The starting design was a helical minibinder of 90 residues, modelled against a patch of loops and helices on a bacterial CdiI immunity protein domain-containing protein.

Target sequence: MGQKTASPELELCRRVDEVLYYAWDPIGVSWCPAARDEYQAYLPTVLALLQDDVGAPSVAAYLDEVATARMGLEARPEHSLRTAQLLLEWKREIYSRQ

Starting design: SNMTKKEVAAVFKRMKNPKSAFKILMAVAEEYDLTPEEQKAKEKLEKAYKKYDATNFKDKKAEKEFKEALDELIEVMADKVYDFTMKMRQ

The two are predicted to dock like this:
Amino acid sequence: MGQKTASPELELCRRVDEVLYYAWDPIGVSWCPAARDEYQAYLPTVLALLQDDVGAPSVAAYLDEVATARMGLEARPEHSLRTAQLLLEWKREIYSRQ
Amino acid sequence: SNMTKKEVAAVFKRMKNPKSAFKILMAVAEEYDLTPEEQKAKEKLEKAYKKYDATNFKDKKAEKEFKEALDELIEVMADKVYDFTMKMRQ
């Protein structure tokens, strides 16, 4: 406990940003660093859902809504659920250190 | 793993972050020698991006002009976009 750490909110924000780009990546641009900011617009809503302690199905439903309604993709409910579970695991990990 | 040219174009057309889309297309344009038609489309996209950026990406008319210019460059430069994408995914 001898160090000052970034707030759990900031750490969660960074991890959500990484998960959306590297793990979720519904468009398929994670191979290209130029696209690193592609999913930035969705961070605030995902963060709010995680902070409100909604379950994985609610987070996954948002991810599917973005992919279908905004990006014109077919729903990938299993991928969205795995992504949502990963996000919740990171939140639990980050807040367990507090 | 083997994407068609149509699938590659769809990836770029589905991007919603204008900075990402612009940066990728500029990287493609820098990698190859452009035809006069491609150079004209590139310049059109650059101008549309600057206008859109100047509104902090909030103006709907500028957004429409940017997306039209983006689609045009993707289409005219389709073989280069495909080749670039396949090389980068290796």
């Amino acid at each position: 406990m001898g160090q000052k750490t970034a707030s759990p909110e900031l750490e969660l924000c960074r991890r959500v940003d990484e998960v959306l780009y590297y793990a979720w990546d519904p468009i398929g641009v994670s191979w290209c660093p130029a696209a690193r900011d592609e999913y930035q617009a969705y961070l605030p809503t995902v963060l709010a859902l995680l902070q409100d302690d909604v379950g994985a199905p609610s987070v996954a439903a948002y991810l599917d809504e973005v992919a279908t309604a905004r990006m014109g993709l077919e729903a990938r409910p299993e991928h969205s659920l795995r992504t949502a579970q990963l996000l919740l695991e990171w939140k639990r990990e980050i807040y367990s250190r507090q | 793993s083997n994407m068609t040219k149509k699938e590659v174009a769809a990836v770029f057309k589905r991007m919603k972050n204008p900075k990402s889309a612009f940066k990728i297309l500029m990287a493609v344009a820098e990698e190859y020698d452009l035809t006069p038609e491609e150079q004209k489309a590139k310049e059109k996209l650059e101008k549309a991006y600057k206008k859109y950026d100047a509104t902090n990406f909030k103006d709907k008319k500028a957004e429409k002009e940017f997306k039209e210019a983006l689609d045009e460059l993707i289409e005219v430069m389709a073989d280069k976009v495909y080749d670039f994408t396949m090389k980068m995914r290796q």

The binder's first two helices and their connecting loop lay across the target from I27 to E38 and reached a second stretch, R70 to L73. Its fifth helix rested on target W31. All structures and changes in binding described here were computed, and none was measured. Each step mutated the best design so far, called the reference, and was judged against it.

The first mutation, N17→E, replaced a loop asparagine that lay against target D37 and E38 and hydrogen-bonded to both. It was predicted to be deleterious. The variant could not be placed reliably on the target, possibly because the new carboxylate was repelled by these acidic residues.

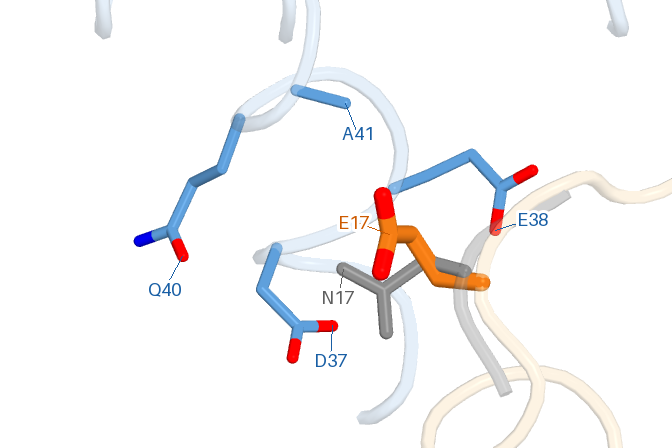
N17→E beside target D37, E38, Q40 and A41, with the old side chain gray, the new one orange and target residues blue. These views use one predicted model apiece and draw its polar contacts as dashes; the discussion ignores those that don't recur across predictions.

In the same loop, K16→Q changed a lysine that touched target M71 and hydrogen-bonded to E38 and the backbone of R70. The modelled interaction got stronger, and the variant became the reference. Glutamine kept the hydrogen bonds but not the M71 contact. Removing a positive charge near target R70 may have helped.

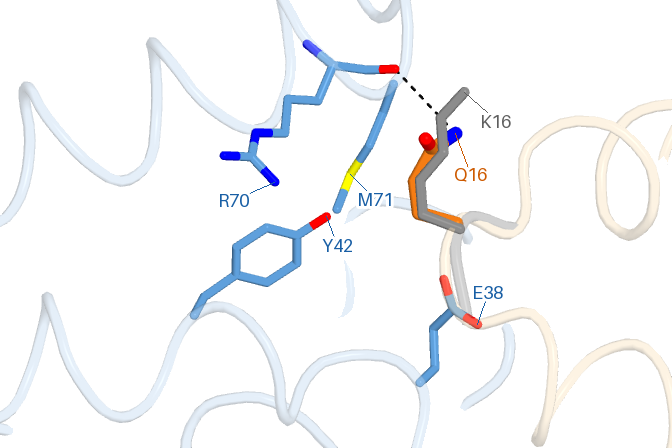
K16→Q with target E38, Y42, R70 and M71.

M15→S shortened the neighbouring methionine, which had rested against target V29 and E38. This was predicted to be strongly harmful. No dependable binding arrangement emerged, suggesting that a small, polar serine could not replace the long nonpolar chain in seating the loop.

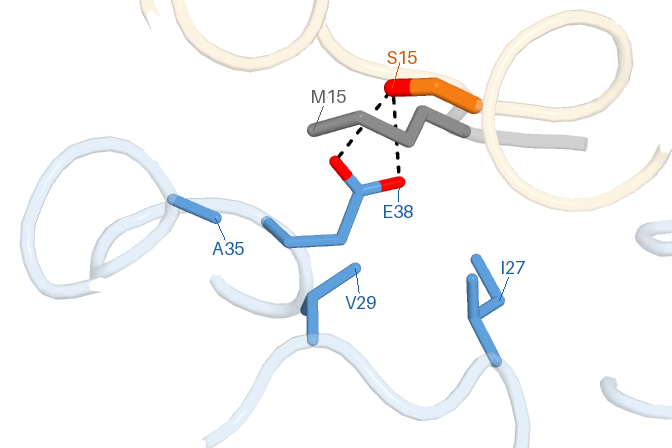
M15→S with target I27, V29, A35 and E38.

In the first helix, V11→M lengthened a residue that only grazed target I27, G28 and V29 in the reference. The mutation was predicted to be beneficial and was carried forward. Methionine reached target V29 and W31, although binder F12 lost its contact with W31. The longer, flexible chain probably covered this hydrophobic loop better.

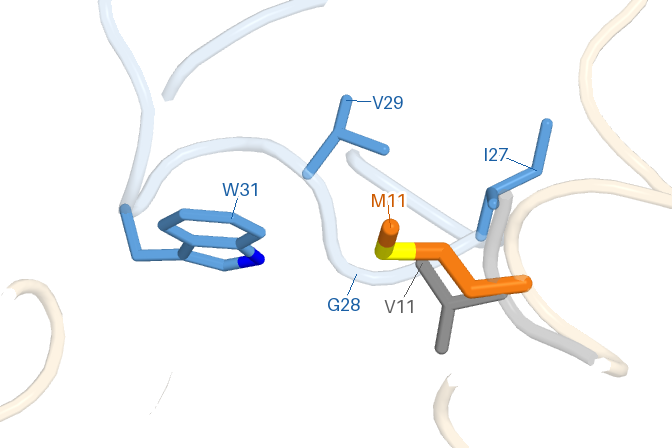
V11→M beside target I27, G28, V29 and W31.

N17→F put an aromatic ring in place of the asparagine that bonded to the backbone of target D37 and touched E38. The modelled interaction became much weaker. Phenylalanine lay against target D37, E38 and Q40 and kept its main-chain bond to E38, but the D37 bond disappeared. Covering acidic groups with a nonpolar ring was probably a poor exchange for it.

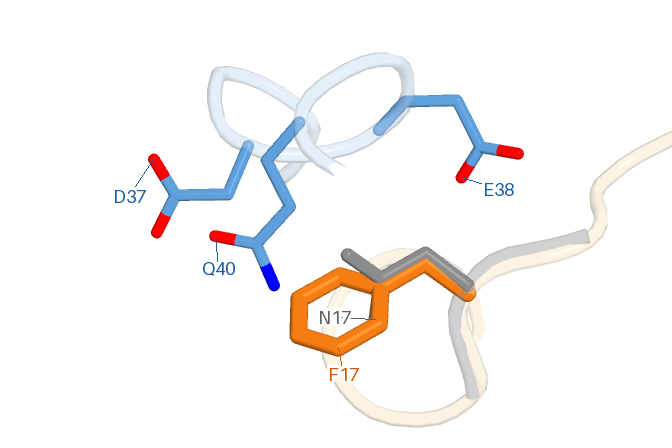
N17→F with target D37, E38 and Q40.

The next step, L70→F, altered a fourth-helix leucine that had no persistent contact with the target. It was predicted to be helpful and was retained. Phenylalanine also stayed off the interface, but binder M11 now touched target I27, and binder F12 regained target W31. Altered packing within the binder may have adjusted the first helix.

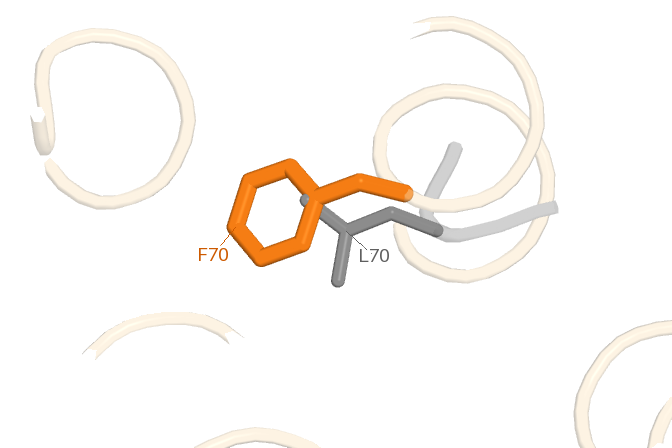
L70→F in the binder, with no target residue near enough to be drawn.

R14→W replaced a first-helix arginine that lay against target I27 and L73 and hydrogen-bonded to the backbone of M71 and G72. The predicted effect was severely deleterious, and the variant had no reliable placement. Arginine can donate hydrogen bonds to neighbouring carbonyls from the end of a flexible chain, which a rigid indole probably could not imitate.

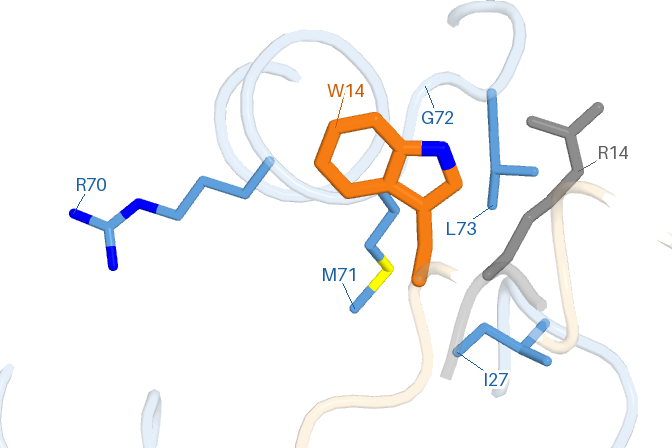
R14→W among target I27, R70, M71, G72 and L73.

I24→V/A27→E/Q39→E combined two mutations in the second helix with one in the third. Of the old residues, only I24 consistently touched the target, at W31 and C32. The modelled interaction strengthened, and all three entered the reference. Binder V24 met target C32, A34 and A35, binder E27 reached A34, and binder E39 made no lasting contact. Valine may have fitted this surface better, but the step did not separate the contributions.

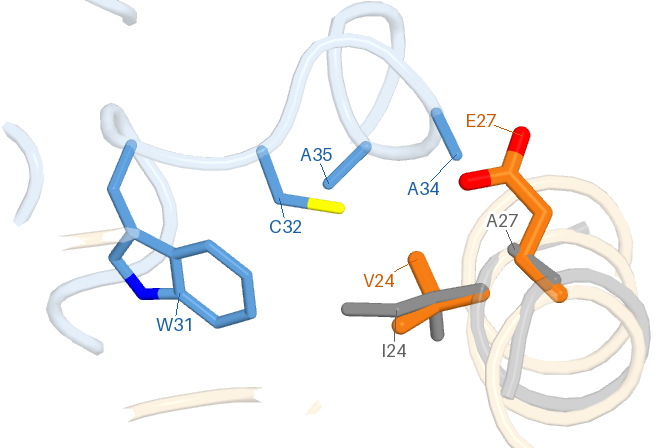
I24→V/A27→E with target W31, C32, A34 and A35.

E27→Y exchanged the new glutamate, which rested on target A34, for tyrosine. This was predicted to be very harmful. The ring only brushed target C32 and no longer sat on A34, perhaps because it was too bulky to settle at this edge of the interface.

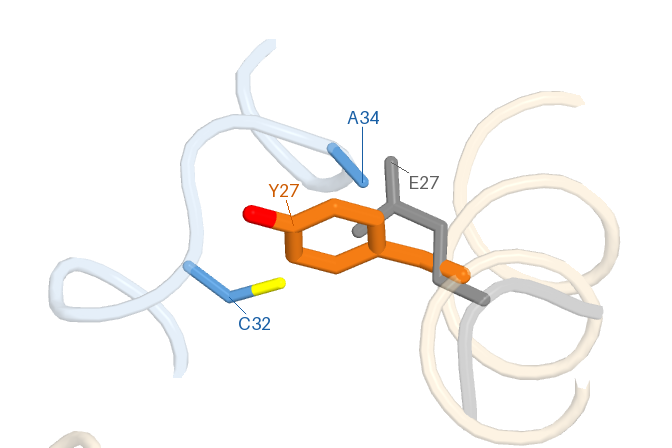
E27→Y near target C32 and A34.

R14→G removed the side chain that spanned target I27 and L73 and bonded to the M71 and G72 backbone. A far weaker modelled interaction resulted. Glycine made only glancing contact with target I27 and M71. As with tryptophan, the loss of arginine's hydrogen bonds was a likely cause, and glycine may also have loosened the helix.

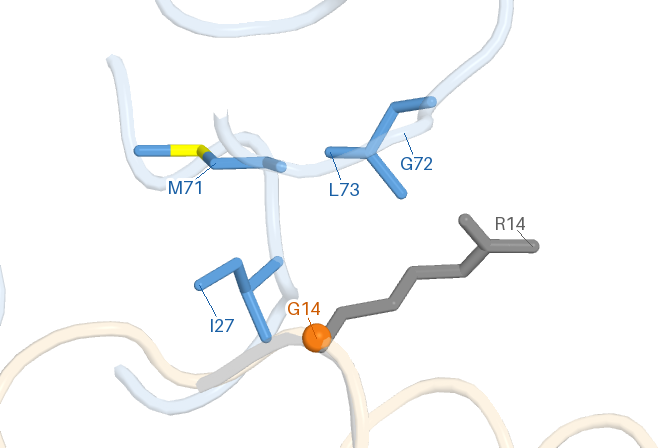
R14→G with target I27, M71, G72 and L73.

With E27→I, the glutamate against target A34 gave way to a branched hydrophobic residue. The mutation was predicted to be strongly deleterious. The binder's isoleucine scarcely reached A34. Like tyrosine, it may have added nonpolar bulk where the target offered little to bury it.

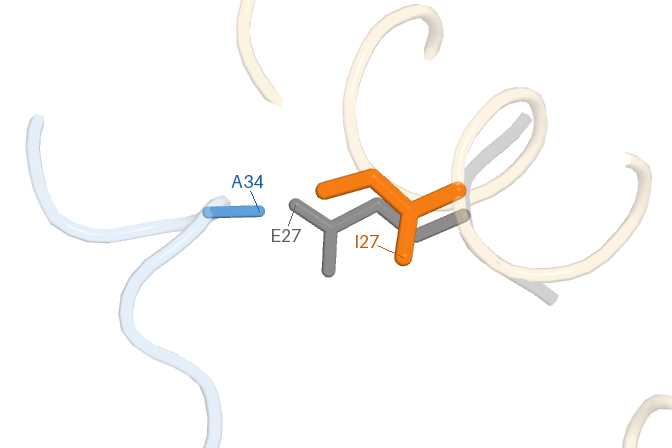
E27→I beside target A34.

E27→A returned the same glutamate, still resting on target A34, to the starting alanine. This was predicted to be neutral, and the reference kept glutamate. Alanine had no regular target contact, and binder M11 lost target G28. The A34 contact at this position thus seemed dispensable, so its loss alone could not explain the tyrosine and isoleucine results.

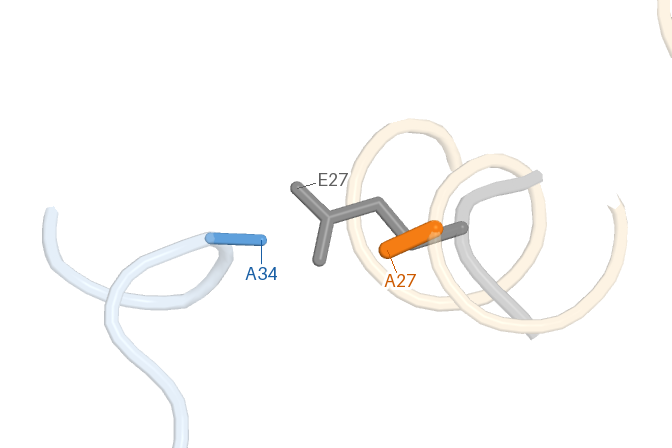
E27→A beside target A34.

In the second helix, S20→W enlarged a serine that sat against target A35 and E38 and hydrogen-bonded to the E38 backbone. The modelled interaction weakened greatly. No trustworthy complex was obtained, plausibly because an indole could neither fit so close to the target's main chain nor reproduce the hydroxyl's bond.

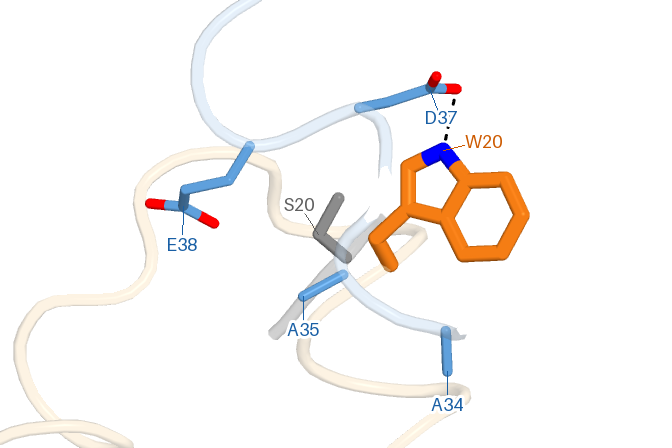
S20→W with target A34, A35, D37 and E38.

K6→E reversed the charge of a first-helix residue with no stable target contact. It was predicted to be harmless but offered no clear gain, and it was not kept. Glutamate likewise stayed clear of the target, which probably explained the tolerance, although binder M11 lost its contact with target G28.

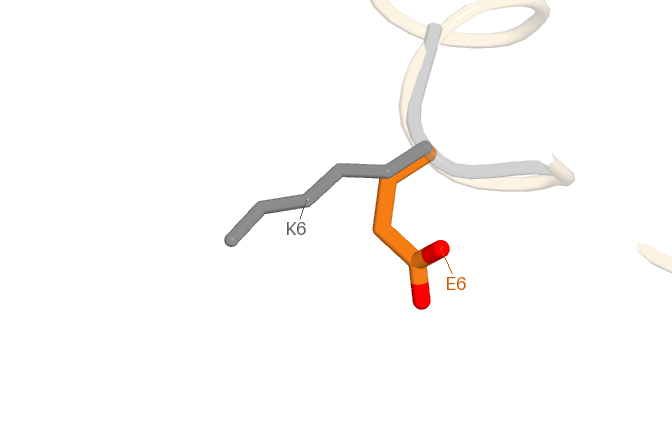
K6→E in the binder, with no target residue close enough to show.

V24→W placed a large ring where valine met target C32, A34 and A35. The prediction was that this would be highly deleterious. Tryptophan retained only C32, and binder M11 lost target V29 and W31 while binder F12 gained V29. The added bulk appeared to have shifted the first helix on the target's hydrophobic loop.

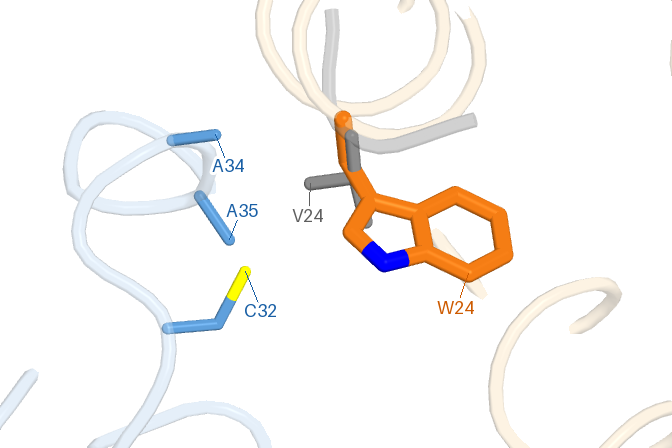
V24→W with target C32, A34 and A35.

M15→H substituted the loop methionine, which in this reference lay against target E38. The modelled interaction was much weaker. Histidine still touched E38, but binder S20 now bonded to that residue's side chain instead of its backbone, and binder M11 lost target G28. Together with the serine result, this suggested a need for a flexible, nonpolar chain.

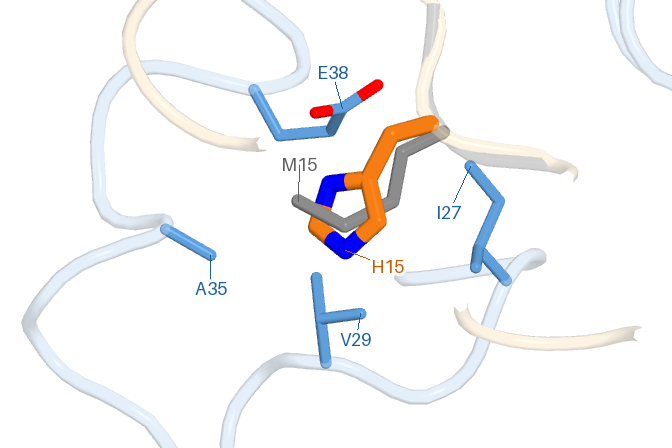
M15→H with target I27, V29, A35 and E38.

S20→Y/V24→F/F84→M changed the serine bonded to target E38, the valine on target C32, A34 and A35, and a fifth-helix phenylalanine on target W31. The combination was predicted to be severely harmful, and its position on the target remained uncertain. Crowding along the second helix would agree with the tryptophan substitutions there, although no single mutation could be blamed.

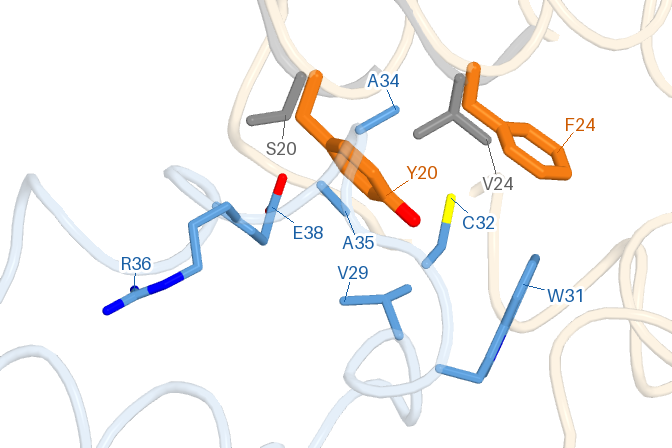
S20→Y/V24→F laid onto the earlier design's pose, with target residues including W31, C32, A34, A35 and E38.

N17→H/V24→A/R89→Y altered the asparagine bonded to target D37, the valine over target C32, A34 and A35, and a fifth-helix arginine on target W31. The modelled interaction got weaker. Histidine touched D37 and E38 but lacked the D37 bond, and alanine barely reached C32 and A34. Tyrosine kept W31 and added a hydrogen bond to the backbone of target G28. The losses may have outweighed that addition, but the effects were not isolated.

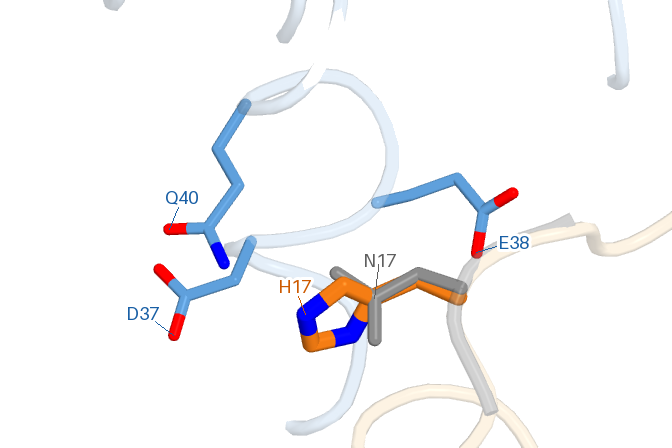
N17→H with target D37, E38 and Q40.

T85→I made a fifth-helix residue on target W31 larger and more hydrophobic. It was predicted to be deleterious. Isoleucine still touched W31, but binder F12 no longer did, and binder M11 lost target G28. The larger side chain may have disturbed the way its neighbours shared the tryptophan.

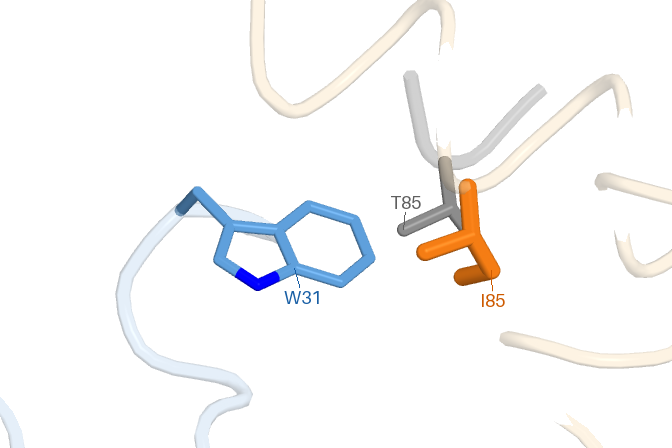
T85→I against target W31.

The best design overall therefore carried V11→M/K16→Q/I24→V/A27→E/Q39→E/L70→F. Its interface was modelled with confidence, and its predicted interaction was far stronger than that of the starting design.

Final design: SNMTKKEVAAMFKRMQNPKSAFKVLMEVAEEYDLTPEEEKAKEKLEKAYKKYDATNFKDKKAEKEFKEAFDELIEVMADKVYDFTMKMRQ

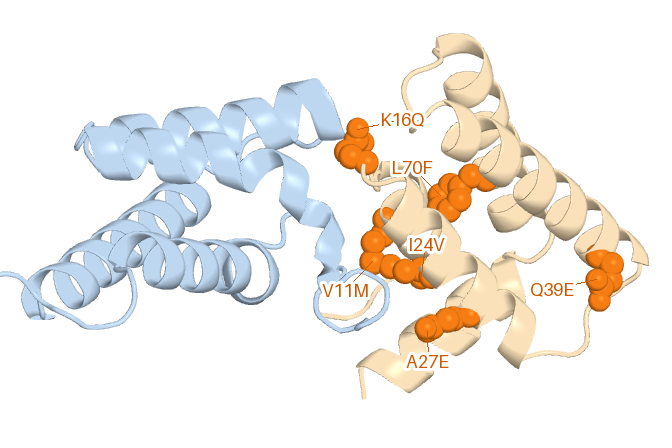
The final complex, with the target pale blue, the binder pale orange and side chains that differ from the start shown as orange spheres.

Taken together, the predictions favored a binder that combined nonpolar cover of the target's I27 to W31 loop with hydrogen bonds to its backbone. Methionine was preferred to valine at binder position 11, while binder F12, F84, T85, M88 and R89 gathered around target W31. The backbone bonds called for arginine at 14, reaching target M71 and G72, asparagine at 17 for target D37, and serine at 20 for target E38. Between them, the preferred loop had a flexible methionine at 15 and a neutral glutamine at 16. A modest hydrophobic residue such as valine suited position 24, opposite target C32, A34 and A35, and phenylalanine at binder position 70 appeared to help indirectly.

The predictions disfavored large rings at binder positions 20 and 24, acidic or aromatic residues at 17, serine or histidine at 15, loss of the arginine at 14, and isoleucine at 85. Binder position 27 accepted glutamate or alanine, but bulky hydrophobic residues there were expected to weaken binding sharply.